User: The target is pheromone binding protein 3 from Ostrinia: MWLPKTLVVMAVMSSMSVVVHSSQTVMREMTRNFIKAYEVCAKEYNLPEATGSELINFWKEGHELTTREAGCAILCMSTKLNLLDVQGSVHRGNTVEFAKHHGSDDAMAHQVVDILHACEKATPNEDKCMLALSIAMCFKAEIHKLDWAPNHELMFEELVSDMWNS

The starting minibinder is: NPMTPIEQIKEILRQLAEKLKKMIAKLKAAEEKDEEKLKKAEDLLKEVEEVKASDDDEDTLSMKAYLFLMKFLKLAQ

Predicted starting complex, target first:
């Protein structure tokens, strides 16, 4: 028994649309949950208020992280979330589990770690804060190429909607 | 006259403060007191009111409002 070629093509196209939408949603959830560690790190490192504004705007088009303090914040948050190995590189197992906990499938979670490891190799720096900054900007660019970047305005609007409904 | 972005964010902060006041009133009226949740809600309300009254620019207000909303939703669970 054969499926008509038109049914197979339509099923594939529907799956592709769902995957693209789901990936942006997963990246949004990962970002929201990563940012939850910000306040502990801001206190611990006496981060200026401007650092928080840089991080909240991370996915905004044309925005770039520019300060060492933003790199230090990312390093601290990654450490608090147990996403780094003892050498300070991205821990594959723990980061895969973080991504999957926030809705990622296995393939996307491993690709996220592959990108982070490639970015680390591409942007070496002995200053760990500057390294974290460079990795983050490299990661942002790669995620945009994949069309996985979440919509910046939607991230805020969803929280407002959730407040109204609670 | 449409609201400016700063006025829009401050209106969100006003609505959040109202949600917190209702939560605090319910927590104070409960037969079994949750003192930790009450303290967290009162502290958050104080921060929201201070920021609403501030001269912070739009980017700073947006960042603070975002963090306050995440804290509120955690409390409201």
């Amino acid at each position: 028994m054969w499926l008509p070629k038109t049914l197979v093509v339509m099923a594939v196209m529907s799956s592709m649309s769902v995957v693209v939408h789901s990936s942006q949603t997963v990246m949004r959830e990962m970002t929201r949950n990563f940012i939850k560690a910000y306040e502990v790190c801001a206190k611990e490192y006496n981060l200026p208020e401007a650092t928080g504004s840089e991080l909240i705007n991370f996915w905004k088009e044309g925005h770039e992280l520019t300060t060492r303090e933003a790199g230090c914040a990312i390093l601290c948050m990654s450490t608090k979330l147990n996403l780094l190995d003892v050498q300070g590189s991205v821990h594959r197992g723990n980061t895969v589990e973080f991504a999957k906990h926030h809705g990622s499938d296995d393939a996307m979670a491993h690709q996220v770690v592959d990108i982070l490891h490639a970015c680390e190799k591409a942007t070496p720096n002995e200053d760990k804060c500057m390294l974290a900054l460079s990795i983050a900007m490299c990661f942002k660019a790669e995620i945009h190429k994949l069309d996985w970047a979440p919509n910046h305005e939607l991230m805020f609007e969803e929280l407002v909607s959730d407040m109204w409904n609670s | 006259n449409p609201m400016t972005p700063i006025e829009q964010i401050k209106e969100i902060l006003r609505q959040l403060a109202e949600k917190l006041k209702k939560m605090i009133a319910k927590l104070k009226a409960a037969e079994e007191k949750d003192e930790e949740k009450l303290k967290k809600a009162e502290d958050l309300l104080k921060e929201v009111e201070e920021v609403k009254a501030s001269d912070d620019d739009e980017d700073t207000l947006s960042m603070k409002a975002y963090l306050f909303l995440m804290k509120f939703l955690k409390l409201a669970q």

Model: All structures and binding outcomes here are computer predictions, not measurements.

User: What does L73→W, in the binder's third helix, do?

Model: It makes predicted binding far weaker. Leucine rests against the target's L159 and D162, whereas the tryptophan candidate cannot be placed reliably. The large ring probably does not fit.

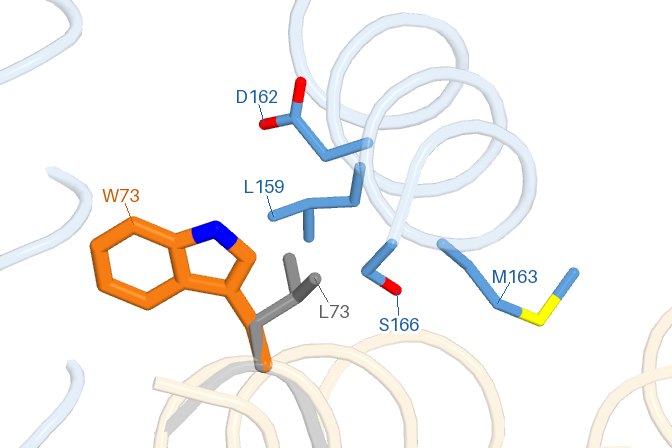
L73→W is overlaid on the earlier pose, with the old side chain gray, the new one orange, and target L159, D162, M163 and S166 blue. Only one of the repeated predictions is pictured each time, with dashes for its possible hydrogen bonds; a bond that most other predictions lack is treated as absent in the text.

User: And M63→R, earlier in that helix?

Model: Predicted binding is much weaker. Methionine lies across target G52, S53 and I56, and with arginine no dependable complex emerges. This uncharged patch may be a poor place to bury a charge.

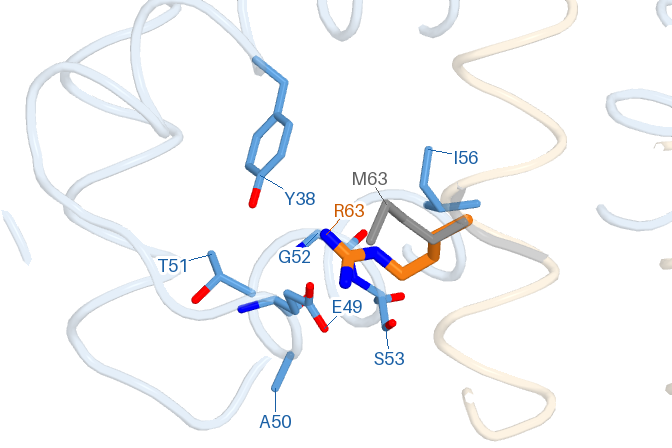
M63→R is overlaid on the earlier pose near target E49, G52, S53 and I56.

User: What about A76→E, near the binder's C-terminus?

Model: This candidate is predicted to bind far more weakly. Alanine only grazes target S166, while glutamate packs and hydrogen-bonds there. However, binder K19 loses its hydrogen bond to the target's W164 backbone, and binder Y66 loses contact with target M155. Those losses may outweigh the gain.

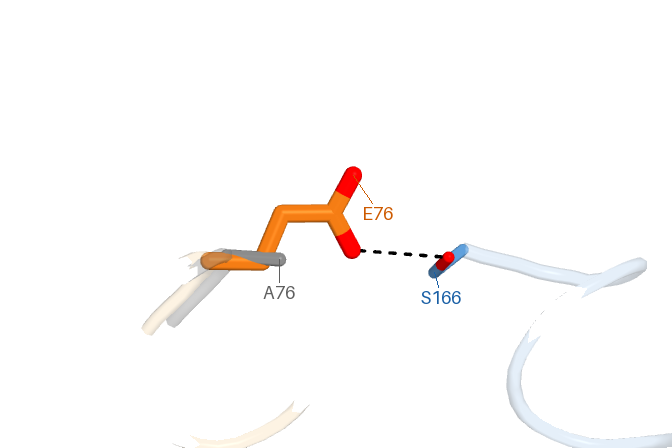
A76→E appears beside target S166, with the old binder laid onto the new pose.

User: How does K19→W fare in the first helix?

Model: Predicted binding weakens sharply. Lysine leans on target M163 and hydrogen-bonds to the backbone of W164 and S166. Tryptophan yields no trustworthy pose, perhaps because its rigid ring cannot reproduce that hold on the target's tail.

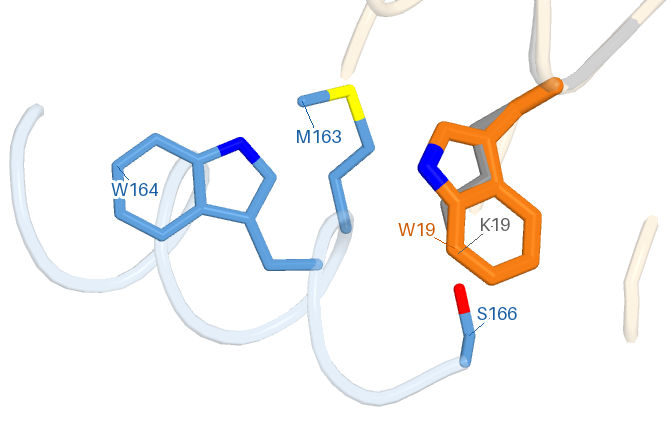
K19→W is overlaid on the earlier pose by target M163, W164 and S166.

User: What happens with K64→H in the third helix?

Model: Predicted binding is stronger. A salt bridge to target E49 becomes a hydrogen bond, which does not itself explain the gain, though the shorter histidine may cost less to hold in place. This candidate becomes the template, the design that receives further replacements.

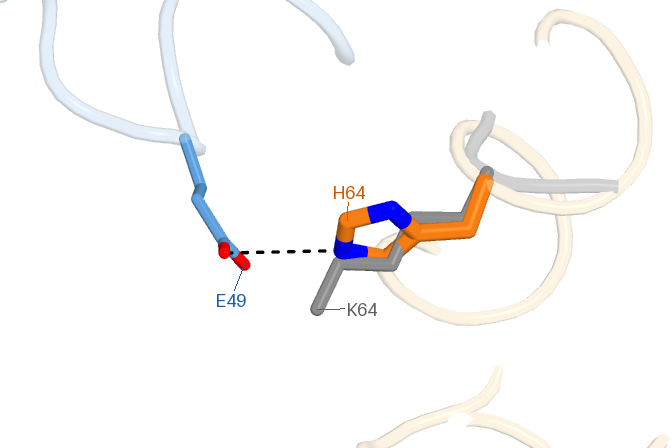
K64→H is shown with target E49.

User: And L16→V in the first helix?

Model: The prediction is far weaker binding. Leucine reaches target M163, but the valine candidate has no reliable placement. Valine's shorter reach or its lower preference for helices could be responsible.

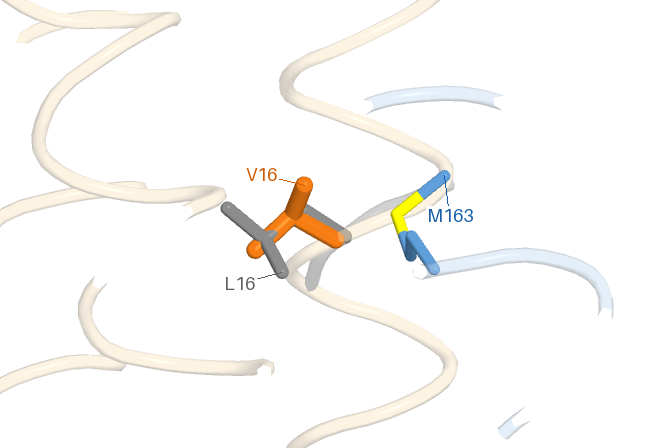
L16→V is overlaid on the earlier pose beside target M163.

User: What does the neighboring Q15→Y do?

Model: It leaves predicted binding about the same. Glutamine packs against target W164 and hydrogen-bonds to it. Tyrosine loses the bond but spreads onto M163 as well, apparently an even trade. The template keeps Q15.

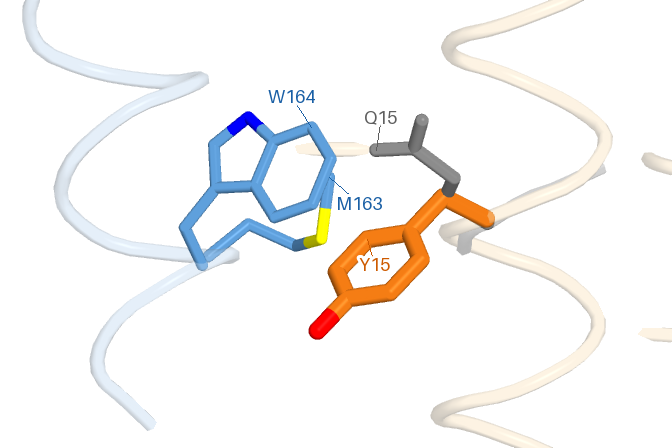
Q15→Y is shown with target M163 and W164.

User: How about Y66→H in the third helix?

Model: Predicted binding hardly changes. Tyrosine touches target I56, M155, F156 and L159, while histidine retains I56 and F156. A smaller ring seems to supply the packing that matters here, but Y66 stays in the template.

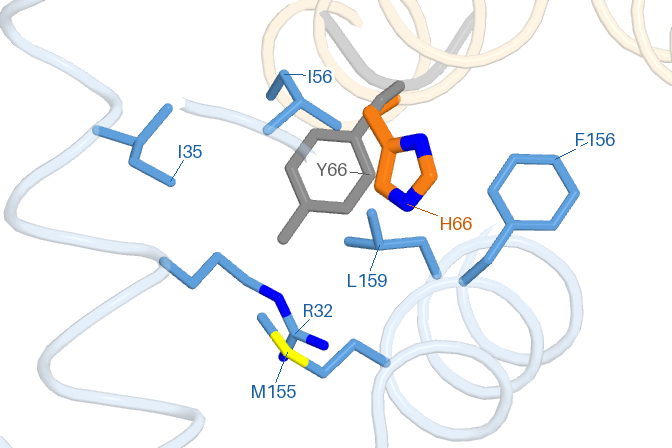
Y66→H appears among target residues including I56, M155, F156 and L159.

User: And K71→N, farther along?

Model: There is little difference in predicted binding. The salt bridge to target E39 becomes a hydrogen bond, and binder M70 gains contact with target R32. A neutral polar partner appears adequate for E39. The replacement is not carried forward.

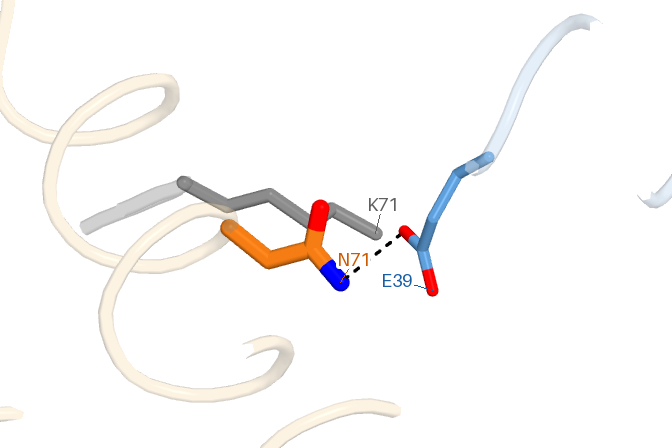
K71→N is shown with target E39.

User: What comes of L67→K in the same helix?

Model: Binding is predicted to be much weaker. Leucine sits against target Y38, whereas lysine merely brushes target E49. Binder M63 also loses target G52, although binder D59 gains a salt bridge to target K60. The lost packing likely matters more than the new charge pair.

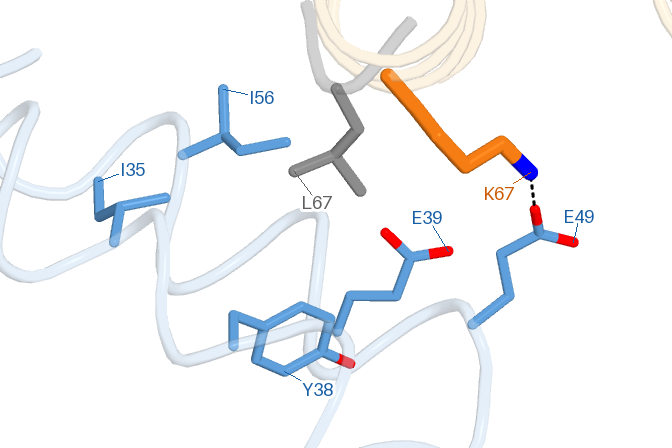
L67→K appears among target I35, Y38, E39, E49 and I56.

User: What about L73→G?

Model: Predicted binding is far weaker. Glycine removes the side chain that meets target L159 and D162, and no convincing complex remains. It may also loosen the helix. Together with the tryptophan result, this suggests that the site needs something near leucine's size.

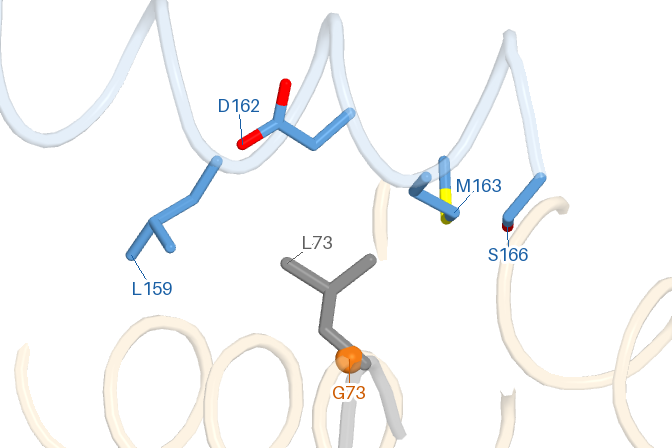
L73→G is overlaid on the earlier pose near target L159, D162, M163 and S166.

User: And M63→I?

Model: That greatly weakens predicted binding. In the template, methionine contacts target E49, G52 and I56, while isoleucine contacts G52, S53 and I56. So small a shift does not readily explain the drop. Since arginine also fares badly, the site may need a side chain that is both nonpolar and flexible.

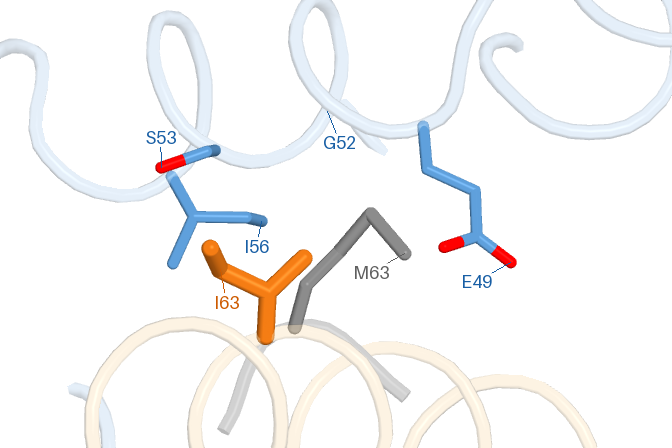
M63→I is shown with target E49, G52, S53 and I56.

User: What does K19→W do now that the template carries H64?

Model: Once more, predicted binding is far weaker. Here lysine lies along target M163 and W164 and hydrogen-bonds to the backbone of W164 and S166. Tryptophan again leaves the pose uncertain, consistent with those contacts being important.

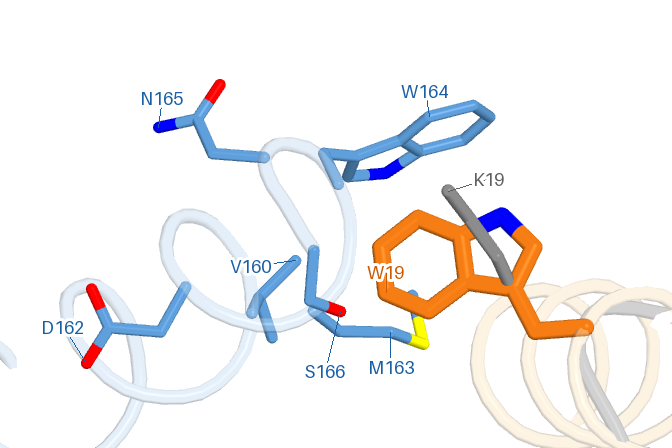
K19→W is overlaid on the earlier pose among target residues including M163, W164 and S166.

User: How does S62→H fare, early in the third helix?

Model: It strengthens predicted binding. Serine scarcely reaches target F156, but histidine packs against it, and binder Y66 gains contact with target I35. The ring plausibly covers aromatic surface that serine leaves open. H62 joins H64 in the template.

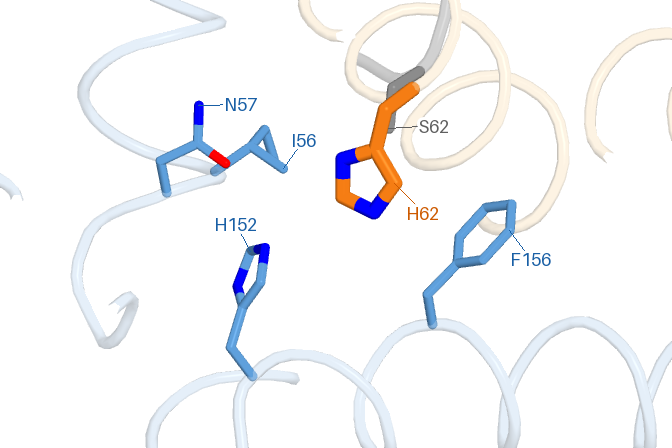
S62→H is shown with target I56, N57, H152 and F156.

User: And K74→D, toward the other end of that helix?

Model: Predicted binding comes out stronger. Lysine has no lasting contact with the target, whereas aspartate forms a salt bridge with target K36. Offering a negative charge to that positive side chain probably accounts for the gain. The template takes on D74.

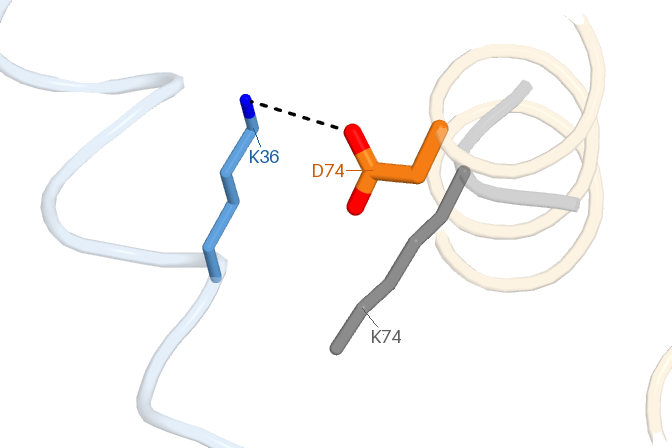
K74→D is shown with target K36.

User: What if that position then changes by D74→W?

Model: Predicted binding becomes much weaker. Tryptophan rests against target K36 but cannot form the salt bridge, and binder M70 loses its own contact with K36. Charge pairing seems to suit this spot better than bulk, and D74 stays.

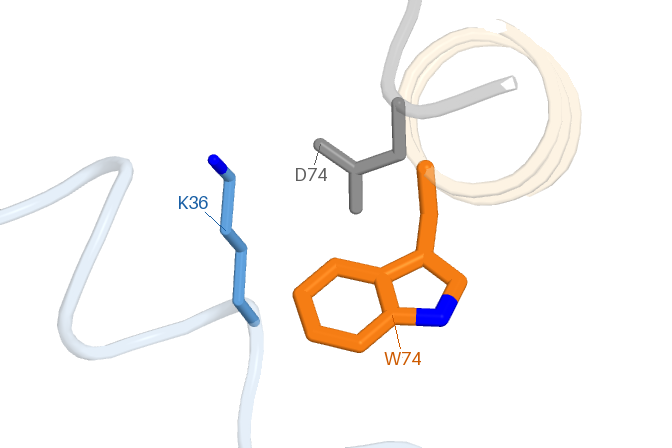
D74→W is shown with target K36.

User: What about K71→Y?

Model: Weaker binding is predicted. Tyrosine still packs against target E39, but trades lysine's salt bridge for a hydrogen bond to the E39 backbone. Binder E47 also ends up near E39, bringing like charges together. New packing of binder L67 on target I56, and of binder D74 on target K36, does not compensate. Because asparagine is tolerated on an earlier template, the ring's bulk or that repulsion is a likelier cause than the lost salt bridge alone.

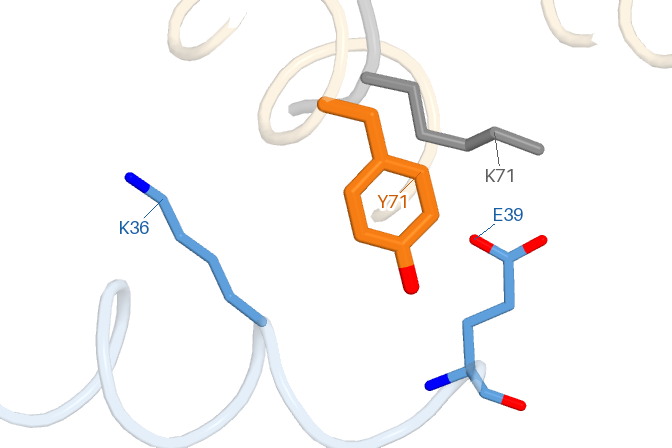
K71→Y is shown with target K36 and E39.

User: And Q15→F in the first helix?

Model: Predicted binding is essentially unchanged. Like tyrosine, phenylalanine gives up the hydrogen bond to target W164 and lies against both M163 and W164. The extra packing seems to balance the loss, and Q15 remains.

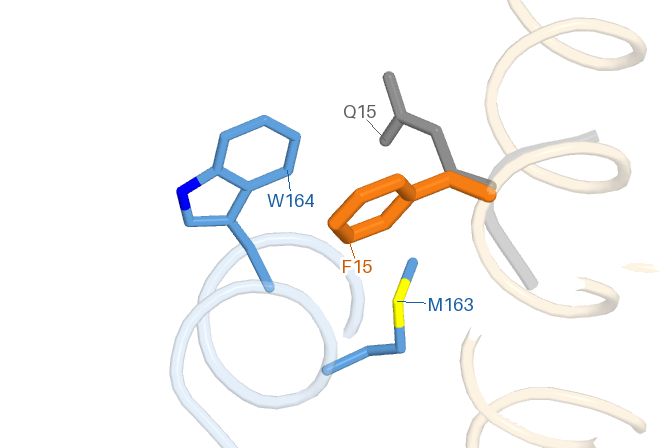
Q15→F is shown with target M163 and W164.

User: Which design is best overall?

Model: It is the template carrying S62→H, K64→H and K74→D, with predicted binding far stronger than that of the starting design.

Its sequence is: NPMTPIEQIKEILRQLAEKLKKMIAKLKAAEEKDEEKLKKAEDLLKEVEEVKASDDDEDTLHMHAYLFLMKFLDLAQ

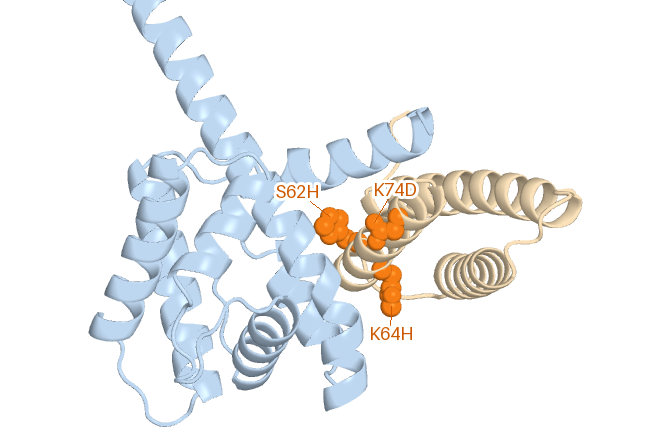
The final complex is shown with the target pale blue, the binder pale orange, and the side chains from S62→H, K64→H and K74→D as orange spheres.

User: What does this target want from a binder?

Model: The predictions favor a closely fitted, largely nonpolar face on the binder's third helix. That means methionine at 63 against target G52, S53 and I56, leucine at 67 against target Y38, and leucine at 73 against target L159 and D162. Histidine at 62 and either tyrosine or histidine at 66 cover target F156. Binder I12, A65, L69, M70 and F72 add packing, though no candidate tests them.

In the first helix, the predictions favor keeping L16, along with K19 for its hold on the backbone of the target's tail. Position 15 is more permissive, accepting glutamine, tyrosine or phenylalanine beside target W164.

For the target's charged residues, they favor polar partners: histidine at 64 for E49, aspartate at 74 for K36, and lysine or asparagine at 71 for E39. They argue against tryptophan at binder positions 19, 73 and 74, tyrosine at 71, positive charge at 63 or 67, and glutamate at 76. Glycine at 73 is also costly, and even the conservative L16→V and M63→I leave predicted binding far weaker, which suggests that shape matters here as much as hydrophobicity.